# Pairing a minibinder with a strand of a DnaA/Hda family protein

An exposed β-strand poses a two-part chemical problem. Its backbone can already hydrogen-bond to water, so a binder must replace that water with well-aligned partners while also fitting its side chains to the surrounding mix of greasy and charged groups. Here the strand belongs to a DnaA/Hda family protein from Lactobacillaceae, and the sequence may represent just one domain.

Target sequence: MMNNDHLKMILVRGENYEFRERLINQAFDTGVTIVEVEQFMEDYEASQRGGQVGAQKFKDRYDDYDVLVIENLEQLAGNRAKLQEKLFDRVYARSHAGKLTVLSGNAAFIIAGESEEYLQMLSLGKNIFVG

Starting minibinder, 68 residues long: MKEREFYFVSKDGKLFKGVPMKPRFPPGSPLIRILEASPDPEKGLAYVKVEDVKTGEIKTEVYKLEEQ

A model of the two together, with the target as the first chain:
Amino acid sequence: MMNNDHLKMILVRGENYEFRERLINQAFDTGVTIVEVEQFMEDYEASQRGGQVGAQKFKDRYDDYDVLVIENLEQLAGNRAKLQEKLFDRVYARSHAGKLTVLSGNAAFIIAGESEEYLQMLSLGKNIFVG
Amino acid sequence: MKEREFYFVSKDGKLFKGVPMKPRFPPGSPLIRILEASPDPEKGLAYVKVEDVKTGEIKTEVYKLEEQ
């Protein structure tokens, strides 16, 4: 079993978006790209309409950012297992390439219905509670 | 055995590492869902409400705040 402390992922939890944003901007000098989880979802859905080429462009785009921040992650909650899987696919790919992904949202952003693996990653990963 | 890595940032920007106190769920077992976090810097403590995913049991874990 792969050790989860090798995964380059940080979870930022807090109700106040401005406090989360301040922490993130202070922690990183350059190369930070912030994408709302809703925009990630729209980009994924558009990629499916582009066939194999569209799917590869989606992967290349999201894997190329130095530091990727996915904001308002609570909007992914509920029975959105396929989108949750695609998000974590990018987290894994980025981590393997040595690139950090920050998952950010309110304190209780719960991805219900997801696999035990994803729940373990969320609970055992580095969690930073703000505000 | 891996411990949860919880950090807390106060409104004035101070960073604290949470050091677990008893009682708590064992590290890595069970699988938990984080429900709520309530820091109390005046007491040097933080409270994290967690749920055991399989049983639904809820515990409030207590963390001692260590300023970084």

In the starting design, binder E5 and the strand 1 residues Y7 and V9 form backbone hydrogen bonds with target N127 and F129. Binder F6 and F8, along with I34 and A37 from strand 3, gather around target F129. Binder L31, I32 and V53 meet the target helix that carries E116, L119, Q120 and S123.

All structures and binding effects described here come from calculation rather than experiment. Each trial applies mutations to the template, meaning the best design so far, and is judged against it.

## The paired strand and the surface around target F129

Trial 1. What happens when Y7M/I32Q changes binder strands 1 and 3 together?

Prediction: Computed binding goes down sharply. In the template, binder Y7 lies against target K126 and I128, and binder I32 against target S123. The mutant cannot be placed on the target with confidence, so there are no new contacts to compare. Losing the aromatic ring or making position 32 polar could be responsible, but the paired change cannot separate them.

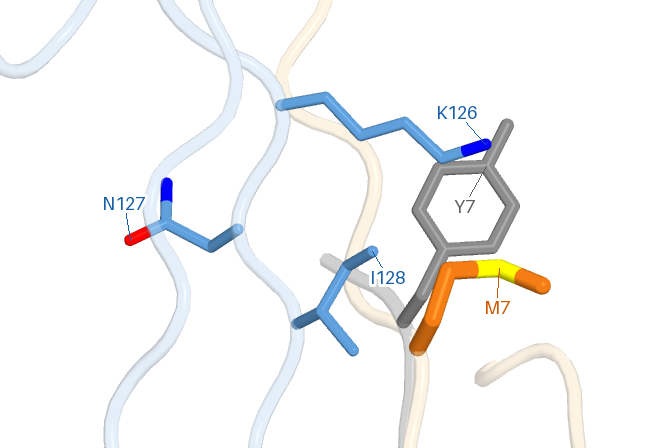
Y7M is shown near target K126, N127 and I128, with the old side chain gray, the new one orange and the target's residues blue. These views use one predicted model apiece and draw its polar contacts as dashes; the text counts only contacts that most of the models share.

Trial 2. How does P39F/K59R, in binder strands 3 and 5, fare?

Prediction: The pair is predicted to boost binding, and both mutations enter the template. Binder P39 has no stable contact, whereas F39 reaches target F129, V130 and G131. Position 59 makes no lasting contact as either lysine or arginine. Binder K11 gains a backbone hydrogen bond to target R22 and contact with target G131, while binder E5 and V9 release target K126 and V130, respectively. The new ring is the likelier cause, though it is not tested alone here.

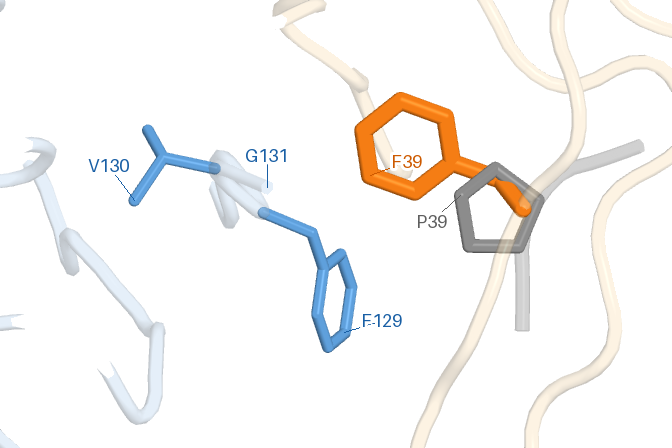
P39F is shown with target F129, V130 and G131.

Trial 3. What do the polar substitutions F8D/L35N do?

Prediction: They are strongly disfavored by the calculation. Binder F8 rests against target F129, but D8 only grazes target G131, and binder N35 loses the faint contact of L35 with target A108. Backbone bonds from binder Y7 to target N127 and from binder V9 to target F129 disappear, although binder E5 gains a salt bridge to target K126. A carboxylate probably suits this aromatic neighborhood poorly, but L35N may share the blame.

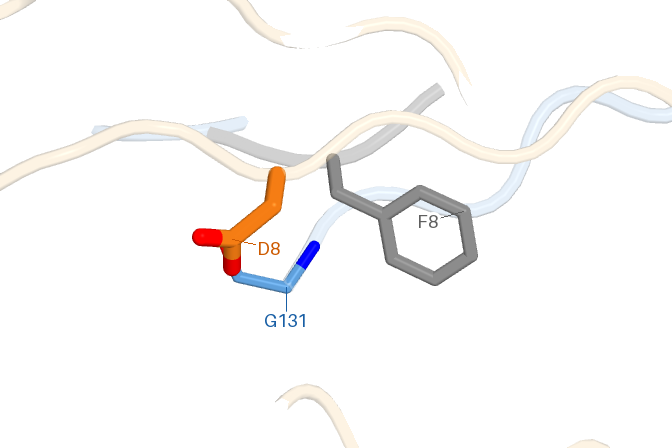
F8D is shown near target G131, with the old binder laid onto the new pose.

Trial 4. What is the effect of V48F in binder strand 4?

Prediction: Computed binding goes down. Binder V48 just reaches target F129, and the phenylalanine makes fuller contact, but binder I34 loses its contact with target R13. The larger ring may crowd a cluster that is already well filled.

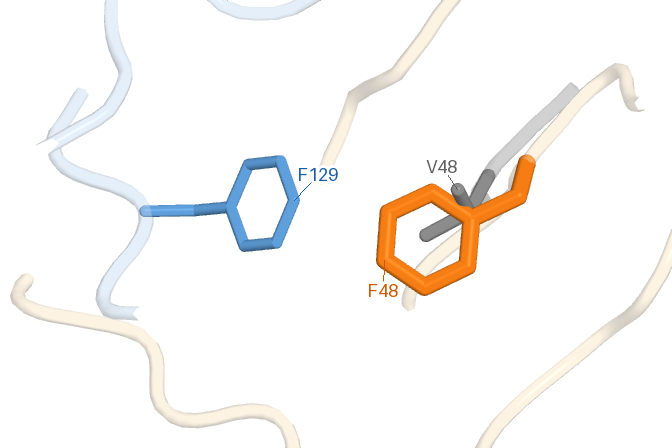
V48F is shown beside target F129.

Trial 5. How does F8M, a nonpolar swap in binder strand 1, turn out?

Prediction: It is computed to be highly unfavorable. Methionine still touches target F129, but binder F39 comes away from target V130 and G131. This suggests that the flat ring of binder F8 helps position its neighbors in a way that a flexible chain cannot.

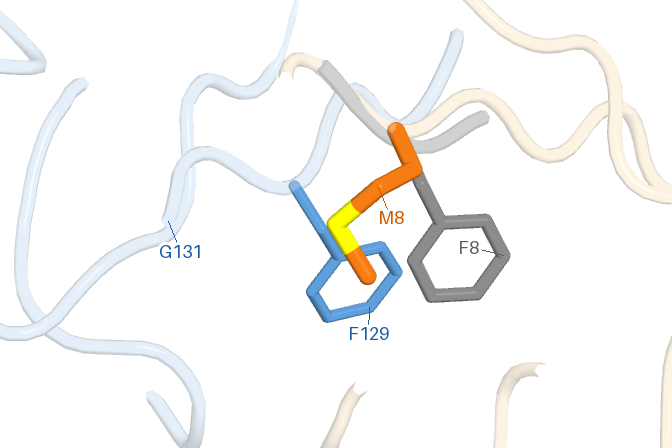
F8M is shown with target F129 and G131.

## Strand 3 and the neighboring aromatic rings

Trial 6. What follows from placing a large ring in binder strand 3 with L35W?

Prediction: The mutation is predicted to diminish binding. Binder L35 only brushes target A108, while W35 settles against target I110, and binder V9 gains contact with target L23 and V130. However, binder K11 loses both its contact with target F19 and its backbone hydrogen bond to target R22. The added nonpolar contact apparently fails to repay those losses.

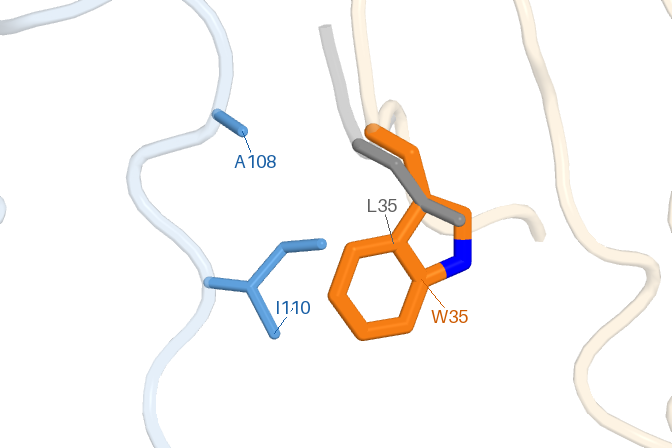
L35W is shown near target A108 and I110.

Trial 7. What if neighboring side chains are shortened by I34V/L35V?

Prediction: The calculation disfavors the pair. Binder V34 still meets target R13 and F129, and binder V35 skims target A108 as leucine does. The contacts do not explain the decline, though smaller side chains might fill the same space less snugly.

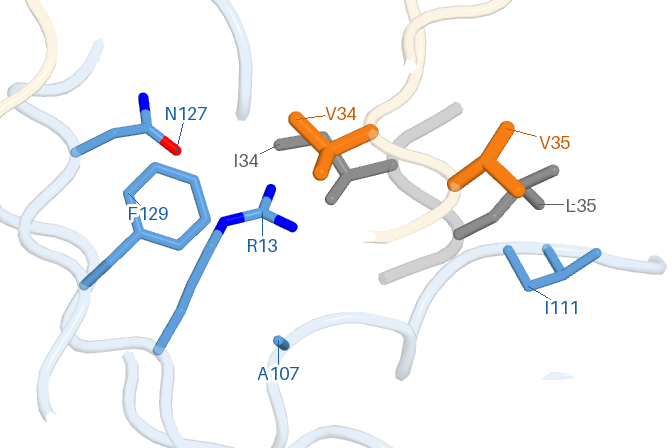
I34V/L35V is shown among target R13, A107, I111, N127 and F129.

Trial 8. How does F39L compare with the template?

Prediction: With leucine, computed binding goes down. Binder F39 spans target F129, V130 and G131, whereas L39 hardly reaches even G131. Binder V9 picks up target L23 and V130, but the design still falls short. This single mutation supports the inference that the ring at position 39 contributes to the gain in trial 2.

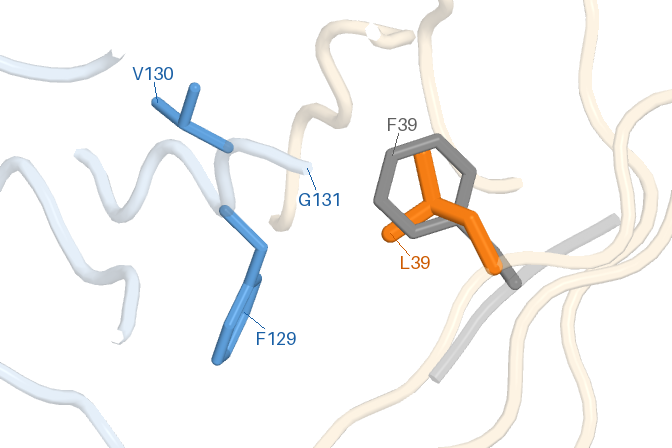
F39L is shown with target F129, V130 and G131.

Trial 9. What does enlarging an aromatic side chain through F8W do?

Prediction: It is predicted to diminish binding greatly. Like phenylalanine, binder W8 lies against target F129, yet binder F39 loses target V130 and G131, just as it does with F8M. Aromatic character alone seems insufficient at position 8, where size and shape probably matter too.

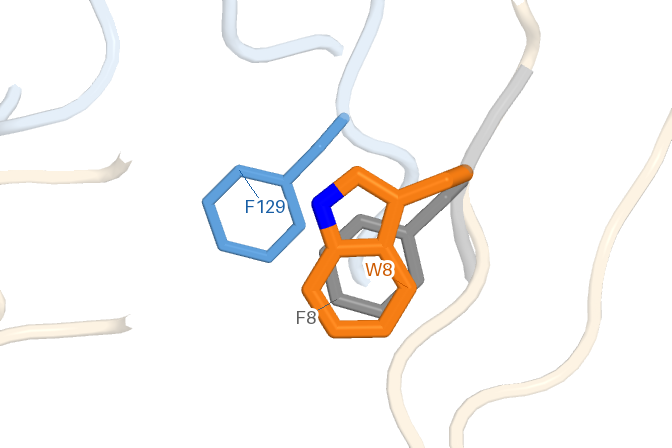
F8W is shown beside target F129.

Trial 10. How does the design respond to L35I/A37P in binder strand 3?

Prediction: Computed binding goes down steeply. Binder position 35 stays at the fringe of target A108, and binder P37 adds target A107 to alanine's contact with target F129. Meanwhile, binder K11 lets go of target F19 and R22. Proline restricts the backbone and lacks an amide hydrogen, so it may distort the strand, but its effect is not isolated from that of L35I.

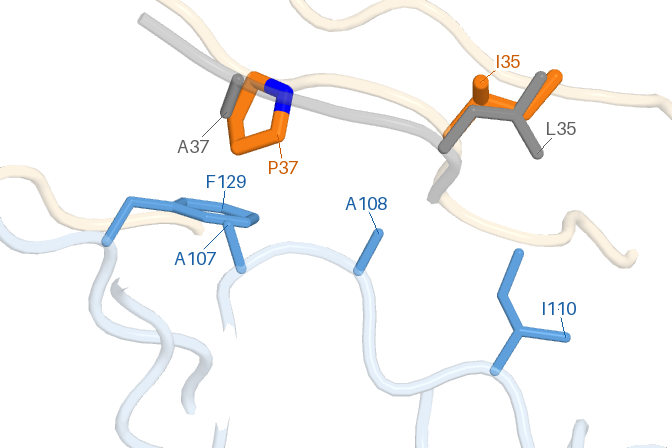
L35I/A37P is shown with target A107, A108, I110 and F129.

## The loops, the target helix and the paired strand

Trial 11. What comes of P27N in a binder loop?

Prediction: Computed binding goes up, and N27 joins F39 and R59 in the template. Neither proline nor asparagine holds a steady contact with the target here. The difference appears further along the binder, where I32 gains a backbone hydrogen bond to target S123. Removing proline's constraint may let the loop settle more comfortably beside the target helix.

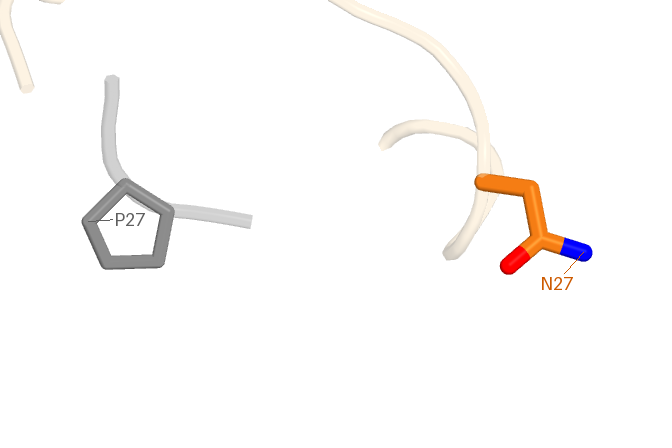
P27N is shown with the old binder laid onto the new pose and no target residue close enough to be drawn.

Trial 12. What happens when F8H puts a polar ring in binder strand 1?

Prediction: The mutation is heavily disfavored by the calculation. Binder H8 hydrogen-bonds to the backbone of target F129 in place of phenylalanine's nonpolar contact. Binder E5 loses its backbone pairing with target N127, binder Y7 leaves target K126, and the hydrogen bond from binder I32 to target S123 disappears. The new polar bond appears to be a poor exchange for the fit of phenylalanine.

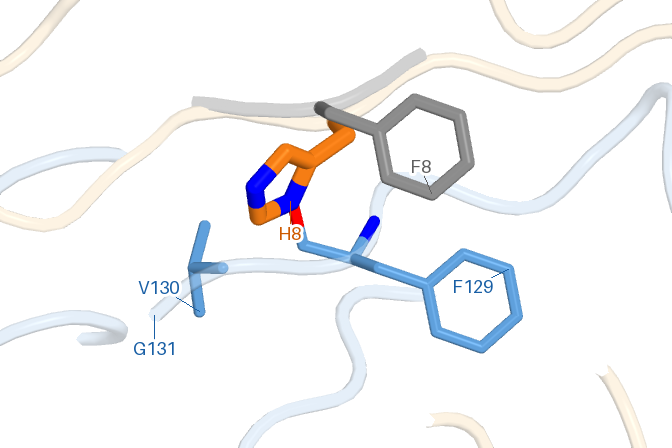
F8H is shown with target F129, V130 and G131.

Trial 13. How does L31V/I32T fare, where a binder loop leads into strand 3?

Prediction: The combination is computed to be unfavorable. Binder V31 keeps leucine's contacts with target E116 and Q120 and adds L119. Binder T32, however, gives up the contact and hydrogen bond with target S123 and only grazes target L119. The binder's N-terminal residues gain contacts with target S123 and D5, but binder F39 loses target F129 and V130, and binder V53 loses target L119. The interface seems to shift, and either mutation could be the cause.

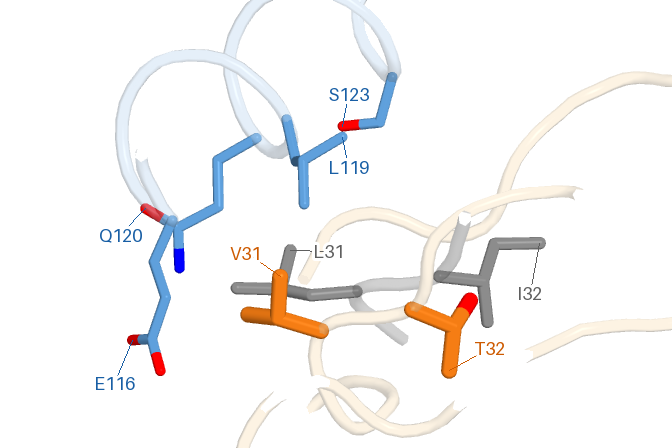
L31V/I32T is shown along target E116, L119, Q120 and S123.

Trial 14. What does Y7H do in binder strand 1?

Prediction: Computed binding stays about the same, and the template keeps Y7. Binder H7 loses tyrosine's contacts with target K126 and I128 but preserves the backbone hydrogen bonds to target N127 and F129. This position may therefore work mainly through its backbone. Whether a ring is dispensable remains open, because Y7M is tried only alongside I32Q.

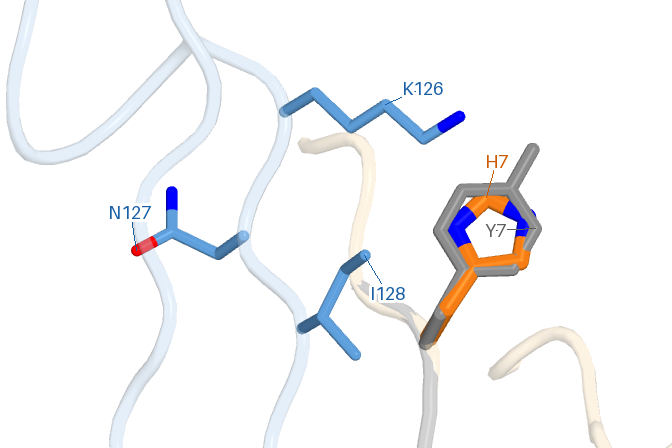
Y7H is shown near target K126, N127 and I128.

## Side chains along binder strands 1 and 3

Trial 15. What is the result of adding bulk to binder strand 3 with A37I?

Prediction: Isoleucine is predicted to diminish binding. It touches target F129 as alanine does, but binder V48 loses its own contact with that residue, and binder F39 slips off target V130. A small side chain at position 37 probably leaves room for its neighbors to approach.

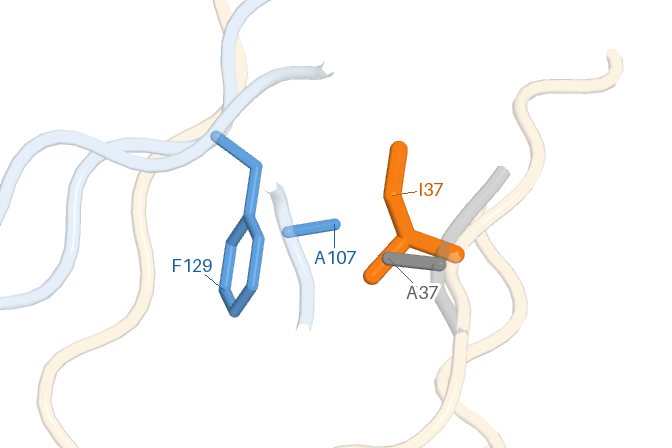
A37I is shown with target A107 and F129.

Trial 16. And what of removing bulk from the same strand with I34A?

Prediction: Computed binding goes down by a large margin. Binder I34 lies against target R13 and F129, while A34 offers only a backbone hydrogen bond to R13. Binder L35 gains a backbone bond to that same arginine and contact with target I111, but binder L31 leaves target E116 and Q120, and binder K11 loses its bond to target R22. Isoleucine's bulk appears to help seat the binder, consistent with the milder decline of I34V/L35V.

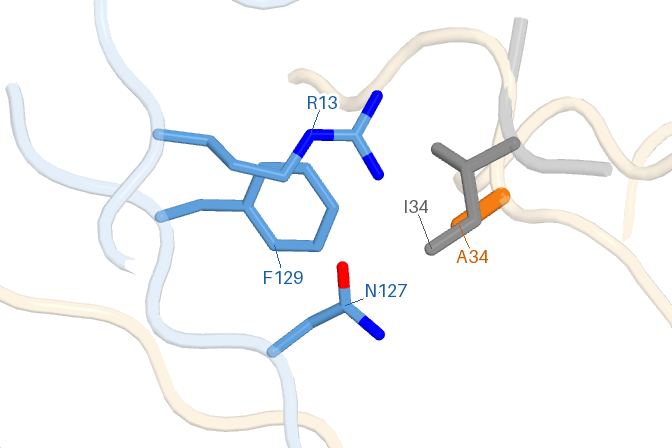
I34A is shown with target R13, N127 and F129, with the old binder laid onto the new pose.

Trial 17. How does F6I/V9Y in binder strand 1 turn out?

Prediction: It is computed to be very unfavorable. Binder I6 keeps phenylalanine's contact with target F129 but loses target N127. Binder Y9 retains valine's backbone pairing and reaches target L23, Q26 and V130, hydrogen-bonding to Q26. Elsewhere, binder F39 loses target F129 and V130, and binder I32 loses its hydrogen bond to target S123. The new contacts may come at the expense of the existing fit, though neither mutation can be singled out.

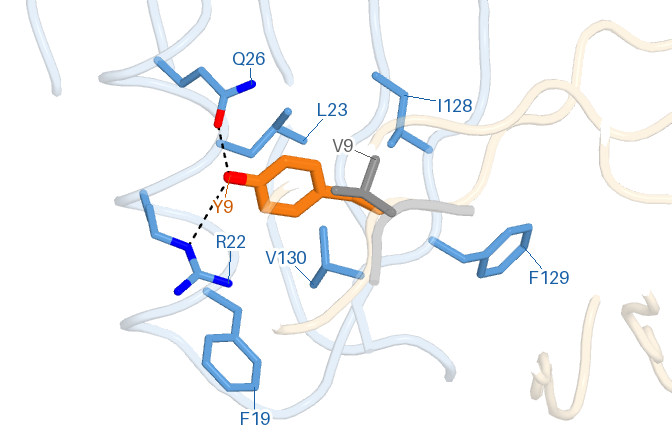
V9Y is shown among target F19, R22, L23, Q26, I128, F129 and V130.

Trial 18. What happens with flexible side chains in binder strand 3, as in I32M/F39M?

Prediction: The pair is disfavored by the calculation. Binder M32 loses isoleucine's backbone bond to target S123 and only skims that residue and target L119. Binder M39 brushes target F129 and G131, where phenylalanine makes close contact, although binder V9 gains target V130. Methionine seems to reproduce neither original shape, but the cost cannot be divided between the positions.

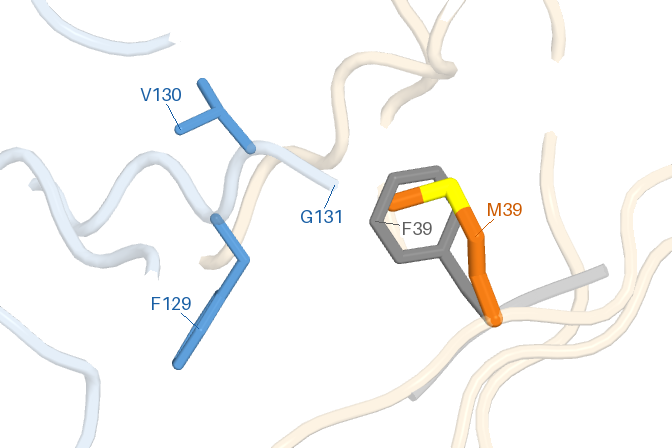
F39M is shown with target F129, V130 and G131.

Trial 19. What do the charge changes R33E/A37K do in binder strand 3?

Prediction: They are predicted to diminish binding severely, and the binder adopts a different pose. In the template, binder R33 forms a salt bridge with target E114, whereas E33 finds no stable partner. Binder K37 loses alanine's contact with target F129 and scarcely reaches target G131. Repulsion between glutamates and a charge placed in a nonpolar cluster are both plausible causes.

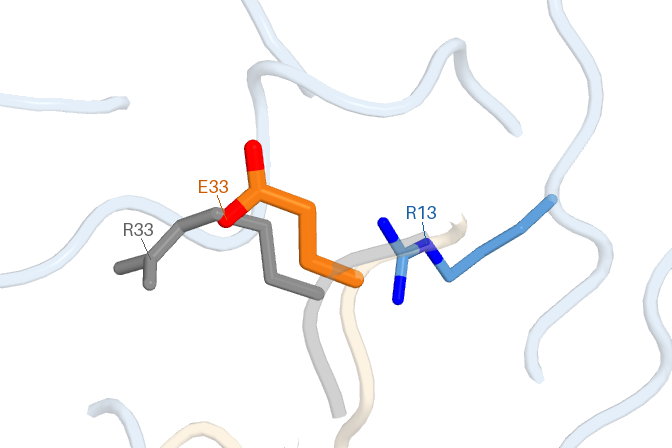
R33E is shown near target R13, with the old binder laid onto the new pose.

## The interface as a whole

The best design overall is the template from trial 11, which carries P27N/P39F/K59R. The calculation strongly favors it over the starting design, and its interface is predicted with confidence.

Final sequence: MKEREFYFVSKDGKLFKGVPMKPRFPNGSPLIRILEASFDPEKGLAYVKVEDVKTGEIRTEVYKLEEQ

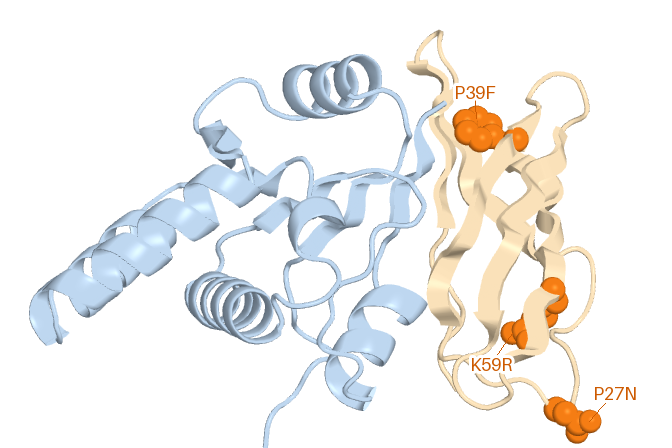
The whole final complex is shown with the target pale blue, the binder pale orange and the side chains that differ from the start as orange spheres.

The predictions favor a binder that pairs its backbone with target N127, F129 and G131 through positions 5, 7 and 9, then surrounds target F129 with closely fitted nonpolar side chains. That means phenylalanine at binder positions 8 and 39, isoleucine at 34, and small residues such as A37 and V48, with F6 completing the cluster. Binder position 8 looks especially demanding, while position 7 accepts histidine as well as tyrosine.

Around this center, the favored model holds binder L31, I32 and V53 against the target helix and binder K11 against target F19 and R22. Binder R33 and K2 supply positive charges for target E114 and D5. Asparagine is preferred to proline at binder position 27, apparently through an indirect effect on the loop.

The predictions argue against putting charged or polar side chains around target F129, trimming binder I34, or enlarging binder positions 35, 37 and 48. They also give no reason to pursue a new contact for its own sake, since computed binding repeatedly goes down when one appears and established contacts are lost elsewhere.